A minibinder against the C-terminal domain of a McjB-type protein

The surface covered by the binder combined target helices, strands and loops, with nonpolar side chains lying among charged ones. The target was the microcin J25-processing protein McjB C-terminal domain-containing protein of a BD1-7 clade bacterium, and the 63-residue binder met it through its second and third helices. All structures and binding effects here were model predictions, and experiments might show otherwise.

Target sequence: MKKLRLTLRLLKDHNRFLLLEAIIWLGYARFLVRFAAYPKQTALLGTQQLKGDLPKQHCSADAKRISMAVQRTAKHLPWECKCLVQAMAAQSMLRKRNSAGTVYIGVSKTEGEYKAHAWLQLGDQFITGGNGFTHYQVIDRYTI

Starting binder: MKELREFLLELFKKIKKEAKKNGMSDFQIMKLFTRVFFQIQELFGDFLQKELSEVMDEVLKEM

Structure prediction before any mutation:
């Protein structure tokens, strides 16, 4: 019981750290989108690589926690944190841990609507922007 | 909203015309407009999303 309680406390402290980190990265990414030139914004995403082989990527426990931290924090911040900002923040957090996913940019032109979406995958796992992506045509991708 | 929609439409038509004049392919123009779409969406959220989506569809329809 005491060992379980201590283990739960340590996990809670790690998750709070990830939430604080997510706030910082979401804020920085939002700042870049508002004030910085596009090359500086895309530096957080990685190197543009529409074609070619992707490096082998594996999901980890930290990747899942980062995914949850970014997506939960984005819902509660006072500034807009849509799909691009979330992908920028999550990729930056992965990069700091010597990991990296692939950010995809996709478009859909259906029934008088142009839609664009950005999402981050680590291997087969969606880290941000996972719901509803199946109707998008990939026009760009960024990897590290 | 009508005035904003017309402003966006005229703006994107001018950007498309200038991009084609500078030799950009249809794919390159699509990528450029997608970048602009994301910036507007991140700055203004859902406020302009419908108008932006409709304007972008109209300007890019021929591509």
């Amino acid at each position: 019981m005491k060992k379980l309680r201590l283990t739960l406390r340590l996990l809670k402290d790690h998750n709070r750290f990830l939430l604080l980190e997510a706030i910082i990265w979401l804020g920085y990414a939002r700042f870049l989108v508002r004030f910085a030139a596009y090359p500086k914004q895309t530096a957080l995403l990685g190197t543009q690589q529409l074609k070619g082989d992707l490096p082998k990527q594996h999901c980890s426990a930290d990747a899942k926690r980062i995914s949850m931290a970014v997506q939960r924090t984005a819902k509660h911040l006072p500034w807009e944190c849509k799909c691009l900002v979330q992908a920028m923040a999550a990729q930056s957090m992965l990069r700091k841990r010597n990991s990296a996913g692939t950010v995809y940019i996709g478009v859909s032109k259906t029934e008088g609507e142009y839609k664009a979406h950005a999402w981050l995958q680590l291997g087969d796992q969606f880290i941000t922007g996972g719901n509803g992506f199946t109707h998008y045509q990939v026009i760009d991708r960024y990897t590290i | 909203m009508k005035e904003l929609r017309e402003f966006l439409l005229e703006l994107f038509k001018k950007i498309k015309k200038e991009a084609k004049k500078n030799g950009m392919s249809d794919f390159q123009i699509m990528k450029l407009f997608t970048r602009v779409f994301f910036q507007i969406q991140e700055l203004f959220g859902d406020f302009l999303q419908k108008e932006l989506s409709e304007v972008m569809d109209e300007v890019l329809k021929e591509m």

Each design changed binder residues in the running best, initially the starting binder, and was compared with it. Changes were carried forward only where stated.

Design 1. Lys31Ala/Arg35Tyr/Gln41Leu altered the second helix, where Lys31 had formed a salt bridge with target Asp140, Arg35 had rested on target Tyr38, and Gln41 on target Lys82. The predicted effect was strongly negative. No reliable binding pose emerged, so the contacts could not explain the result.

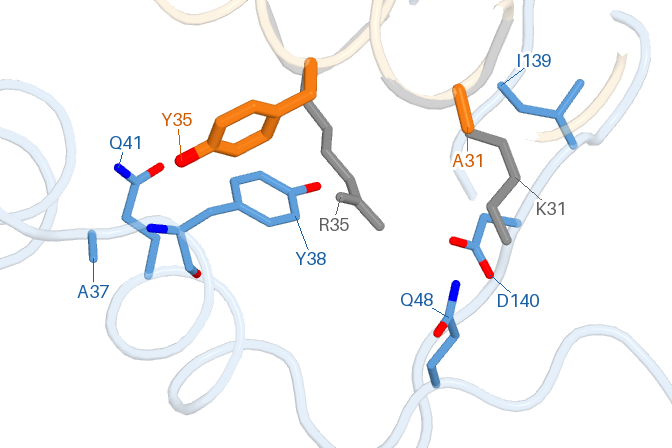
Lys31Ala and Arg35Tyr overlaid on the earlier pose near target Tyr38 and Asp140, with old side chains gray, new ones orange and target residues blue. Only one of the repeated predictions is pictured each time, with dashes for its possible hydrogen bonds; the text counts only contacts that most of the models share.

Design 2. In Thr34Ser/Phe38Lys/Gln41Met/Leu43Phe, Thr34 had hydrogen-bonded to target Tyr114, and Phe38 had occupied a largely nonpolar pocket including target Leu84, Ile105 and Ala116. Gln41 and Leu43 had touched target Lys82 and Arg34, respectively. A large negative effect was predicted, with no dependable placement of the binder. Burying lysine's charge in the pocket was one plausible cost.

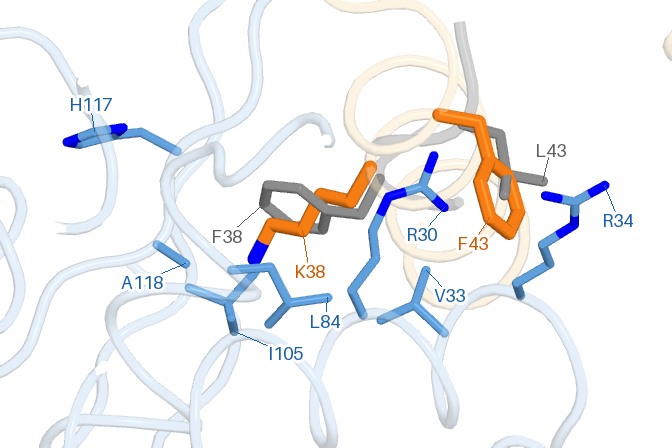
Phe38Lys and Leu43Phe overlaid on the earlier pose near target Arg34, Leu84 and Ile105.

Design 3. Phe38Leu/Leu43Tyr/Ser53Phe/Met56Trp replaced the pocket residue, the contact with target Arg34, and two third-helix neighbors of target Tyr114, to whose backbone Ser53 had hydrogen-bonded. The predicted effect was sharply negative, and the pose uncertain. The new rings at 53 and 56 may have crowded that tyrosine.

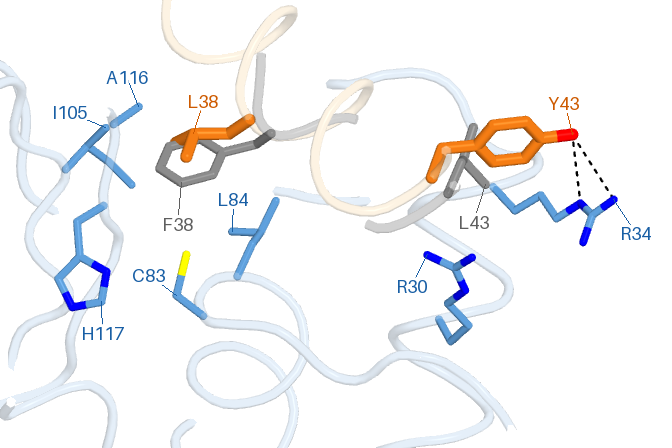
Phe38Leu and Leu43Tyr near target Arg34, Leu84 and Ala116.

Design 4. Before Phe27Tyr/Arg35Gln/Leu43Ile, Phe27 had lain against target Leu50 and Ile139, Arg35 against target Tyr38, and Leu43 against target Arg34. The predicted effect was positive, and this became the running best. All three positions kept their partners, while Tyr27 added a hydrogen bond to the target's Ile139 backbone and Gln35 one to target Gln41. These bonds may have helped, although no change was tested alone.

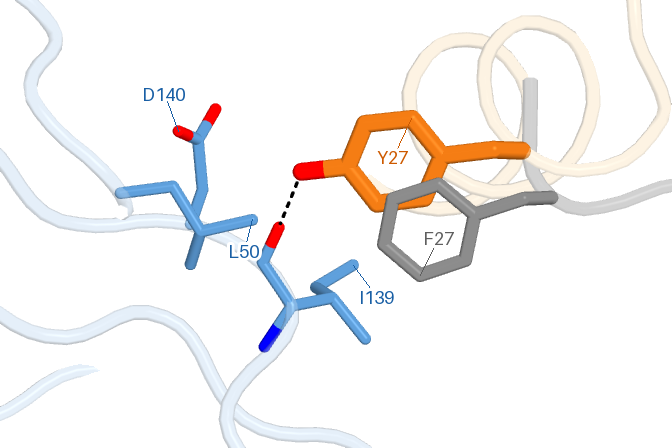
Phe27Tyr beside target Leu50, Ile139 and Asp140.

Design 5. Gln35Met/Gly45Pro/Met56Gly replaced the hydrogen-bond partner of target Gln41, a loop glycine that had grazed target Glu80 and Lys82, and a methionine lying on target Tyr114. The effect was predicted to be negative. Met35 touched target Tyr38 and Thr42 without the hydrogen bond, Pro45 made no lasting contact, and Gly56 scarcely reached target Tyr114. Glycine probably cost both packing and helix stability.

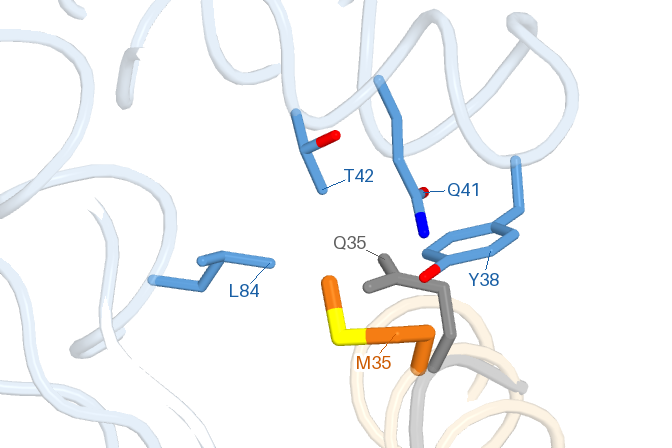
Gln35Met near target Tyr38, Gln41 and Thr42.

Design 6. Glu42Ile/Ile43Gly/Gly45Val altered the end of the second helix and the following loop. Glu42 had formed a salt bridge with target Arg30, Ile43 had leaned on target Arg34, and Gly45 had brushed target Glu80 and Lys82. The predicted effect was heavily negative, leaving no trustworthy pose. Losing the carboxylate in these basic surroundings may have contributed.

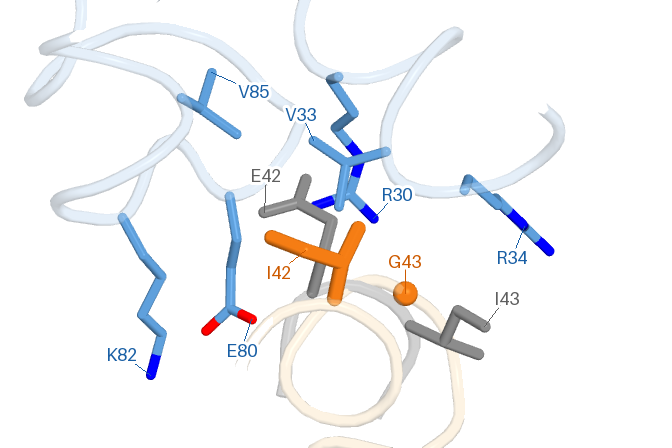
Glu42Ile and Ile43Gly near target Arg30, Arg34 and Lys82.

Design 7. Tyr27Met/Phe38Lys/Ile43Leu/Asp57Pro replaced residues that had contacted, in order, target Leu50 and Ile139, the pocket, target Arg34, and target Gly112 and Glu113. Its predicted effect was strongly negative, and the complex was poorly defined. A charge in the pocket and a proline within the third helix were both likely liabilities.

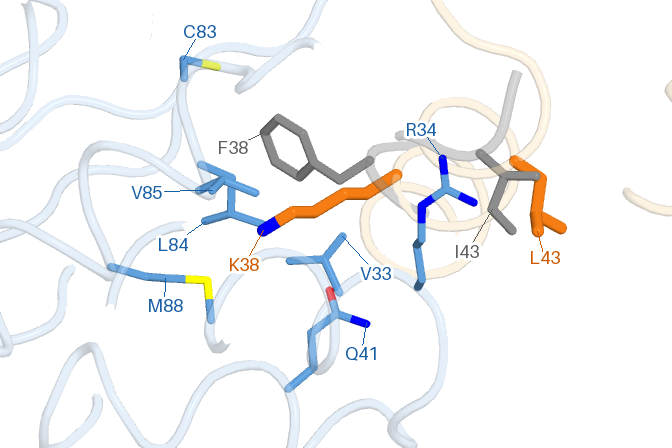
Phe38Lys and Ile43Leu overlaid on the earlier pose near target Arg34, Leu84 and Met88.

Design 8. With Phe38Met/Gln39Tyr/Glu42Gln, the changes fell on the pocket residue, a glutamine bonded to the backbone of target Val33 and Ala36, and the partner of target Arg30. The predicted effect proved very negative, with no credible pose. Neutralizing Glu42 or enlarging Gln39 could have disrupted their polar contacts.

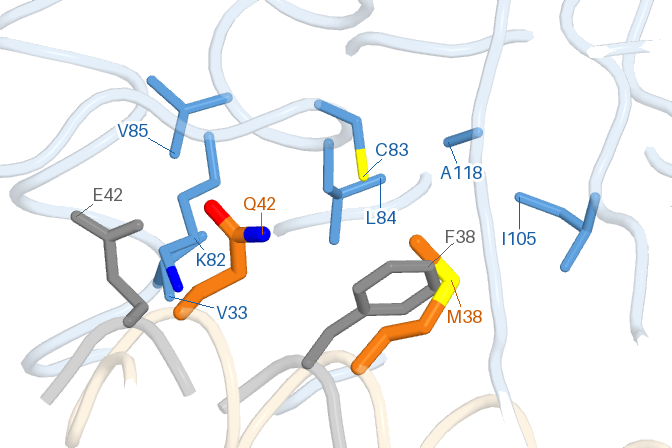
Glu42Gln and Phe38Met near target Lys82, Leu84 and Ile105.

Design 9. Gln41Ile/Ile43Trp/Ser53Ile changed residues that had met target Lys82, Arg34 and the Tyr114 backbone, respectively. The predicted effect was again large and negative, and the binder's position was unresolved. Isoleucine lacked serine's hydroxyl and may have been too bulky so near the target backbone.

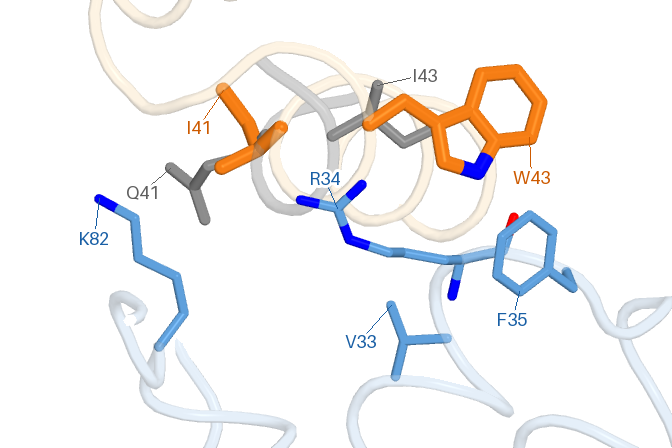
Ile43Trp and Gln41Ile overlaid on the earlier pose near target Arg34 and Lys82.

Design 10. In Phe38Asp/Gln41Val/Asp46Phe, Phe38 had filled the pocket, Gln41 had touched target Lys82, and Asp46 had formed a salt bridge with that lysine, close to the like charge of target Glu80. A strongly negative effect was predicted, without a convincing pose. Putting a carboxylate in the pocket while removing one beside the lysine probably suited neither site.

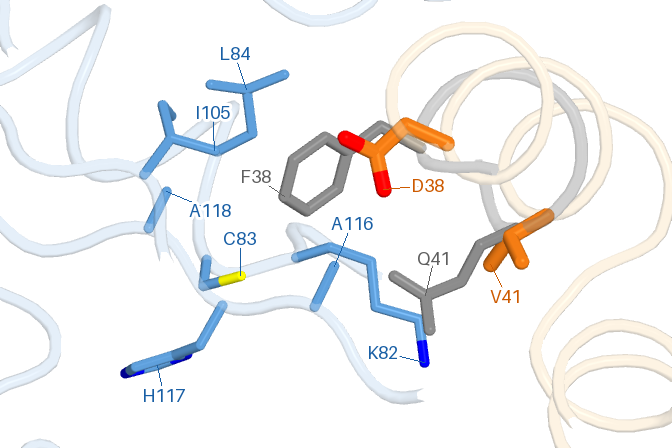
Phe38Asp and Gln41Val overlaid on the earlier pose near target Lys82, Leu84 and Ile105.

Design 11. Glu42Gln/Asp57Glu/Leu60Ala replaced the partner of target Arg30, an aspartate beside target Gly112 and Glu113, and a leucine on target Tyr114. The predicted effect was severely negative, and no pose was well supported. The lost charge at 42, shared with design 8, was a possible cause, as was reduced packing at 60.

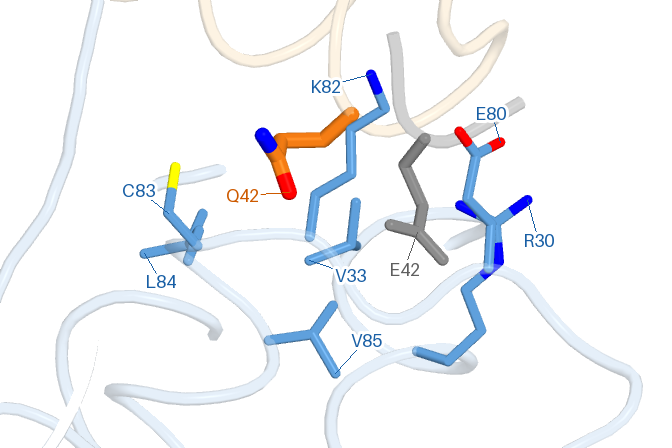
Glu42Gln near target Arg30, Lys82 and Val85.

Design 12. Tyr27Arg/Phe38Ala/Glu42Pro/Ile43Met altered contacts along the second helix with, in order, target Ile139, the pocket, target Arg30 and target Arg34. The effect was predicted to be strongly negative, with the arrangement left in doubt. Alanine probably underfilled the pocket, and proline could have distorted the helix.

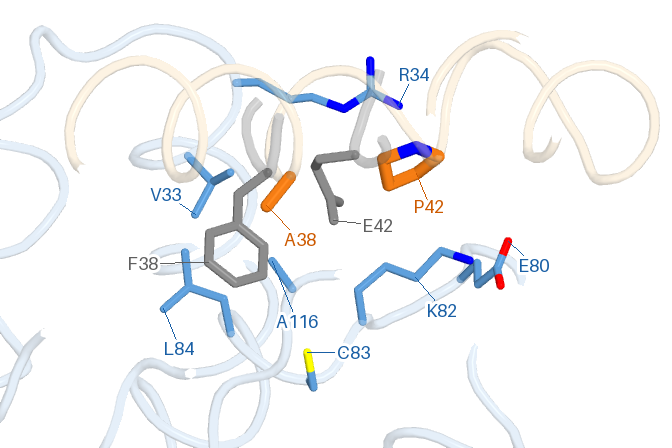
Phe38Ala and Glu42Pro overlaid on the earlier pose near target Arg34, Lys82 and Leu84.

Design 13. Before Met30Trp/Thr34Ile/Gln39Asp/Ser53Tyr, Met30 had touched target Tyr114, Thr34 and Ser53 had hydrogen-bonded to it, and Gln39 had bonded to the backbone of target Val33 and Ala36. The predicted effect was deeply negative, and no reliable pose resulted. Three larger side chains may have overcrowded target Tyr114.

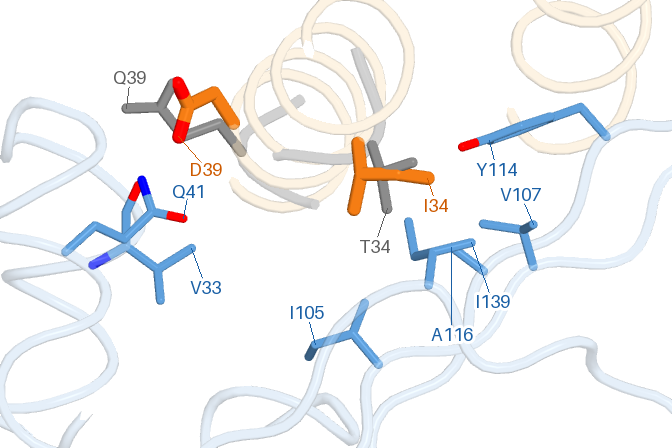
Gln39Asp and Thr34Ile overlaid on the earlier pose near target Val33, Tyr114 and Ile139.

Design 14. In Leu4Met/Gln35Tyr/Gln41Leu/Asp57Ala, Leu4 had made no lasting target contact, and Gln35 had met target Tyr38 and Gln41. Binder Gln41 had touched target Lys82, and Asp57 target Gly112 and Glu113. A positive effect was predicted, making this the running best. Tyr35 spread across target Tyr38, Thr42, Ile105 and Tyr142, hydrogen-bonding to the last and to target Asp140. Leu41 kept its partner, Ala57 also reached target Tyr114, and Met4 stayed clear. The tyrosine's reach and the removal of an acid beside target Glu113 were plausible, unseparated contributions.

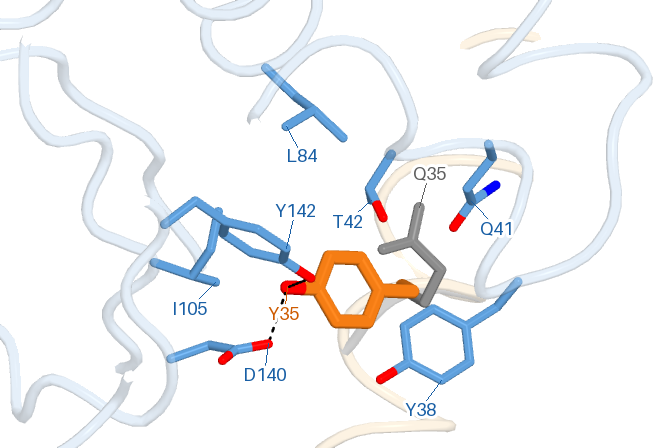
Gln35Tyr near target Tyr38, Thr42, Asp140 and Tyr142.

Design 15. Tyr35Leu/Gln39Trp/Glu54His replaced that tyrosine, a glutamine bonded to the backbone of target Val33, Arg34 and Ala36, and a glutamate grazing target Gly112. The predicted effect was strongly negative. Leu35 retained only target Tyr38 and Thr42, and Trp39 only target Val33, while His54 bonded to the target's Gly112 backbone. The lost packing and hydrogen bonds probably outweighed that gain.

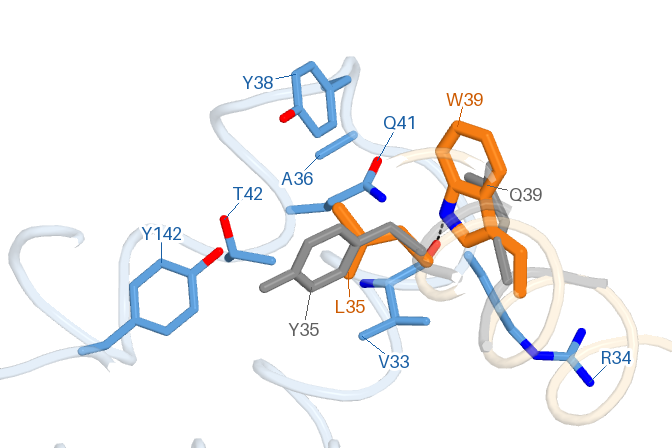
Tyr35Leu and Gln39Trp near target Val33, Tyr38 and Tyr142.

Design 16. Met30Leu/Lys31Ala/Phe38Leu changed a methionine that had only skimmed the target around Ile139, a lysine resting on target Asp140, and the pocket residue. The predicted effect was positive, and the design became the running best. Leu30 and Ala31 settled against target Ile139, Ala31 kept target Asp140, and Leu38 preserved the pocket contacts. Binder Thr34 gained target Ile105 and Ala116, while binder Leu32 reached target Tyr38. Smaller side chains may have seated the helix more closely, although Thr34 and Tyr35 lost hydrogen bonds to target Tyr114 and Asp140, respectively.

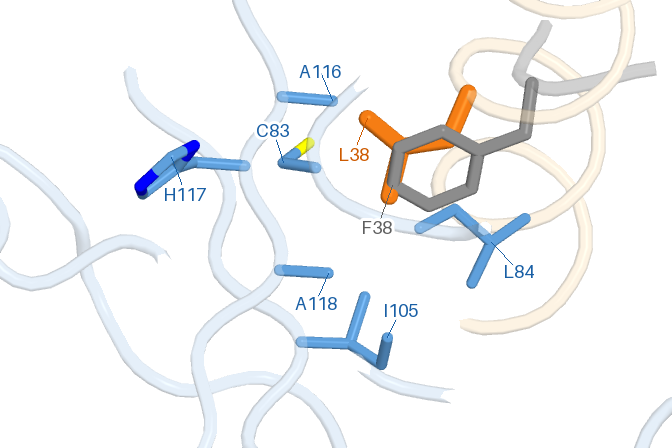
Phe38Leu among target Leu84, Ile105, Ala116 and His117.

Design 17. Before Tyr27Phe/Phe37Met/Ile43Leu, Tyr27 had lain on target Leu50 and Ile139, Phe37 on target Tyr114 and Ala116, and Ile43 on target Arg34. The predicted effect was strongly negative. The binder adopted a different pose, with Phe27 and Met37 out of steady contact and Leu43 against a patch including target Leu6, Ile23 and Trp79. Because the starting binder had carried Phe27 and Leu43, loss of the ring at 37 was a reasonable, unproven suspect.

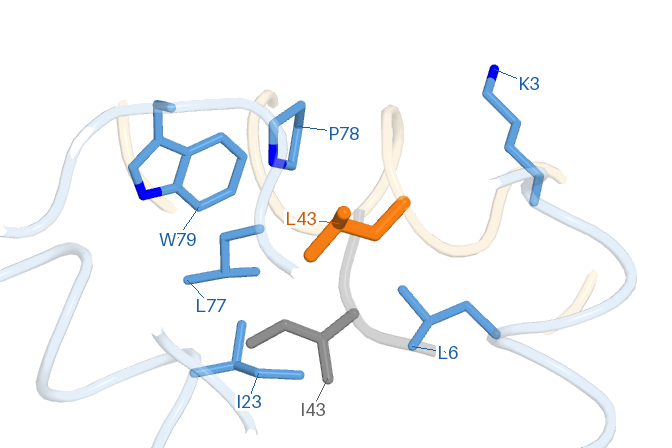
Ile43Leu near target Leu6, Ile23 and Trp79, with the earlier binder overlaid on this design's pose.

Design 16 was the overall best, predicted to be far better than the start and to have a well-defined interface. It contained all three changes of design 1 and Phe38Leu from design 3, so an unfavorable combination did not rule out its members.

Final binder: MKEMREFLLELFKKIKKEAKKNGMSDYQILALFTYVFLQILEIFGDFLQKELSEVMAEVLKEM

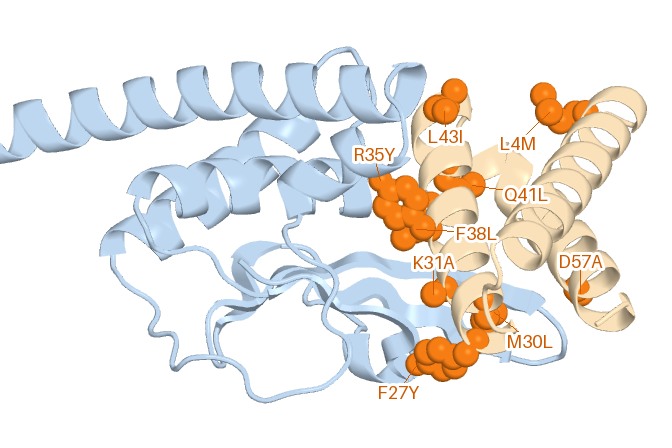
The final complex, with the target pale blue, the binder pale orange and side chains differing from the start as orange spheres.

The predictions favored a largely nonpolar second-helix face: leucine or phenylalanine at binder position 38 in the Leu84/Ile105/Ala116 pocket of the target, and Tyr27, Leu30, Ala31 and Thr34 around target Ile139. Binder Tyr35 covered target Tyr38 and Thr42, Leu41 met target Lys82, and Ile43 met target Arg34. Binder Phe37, Met56, Ala57 and Leu60 surrounded target Tyr114, with the small Ser53 bonded to its backbone.

Polar side chains were favored at binder Gln39, bonded to the target's Val33 backbone; Glu42, finally bonded to the target backbone from Lys82 to Val85; and Asp46, paired with target Lys82. Although every change was tested in combination, the predictions argued against charge at binder position 38, bulk at 53, replacing Gln39 or Glu42, and proline or glycine within the contacting helices.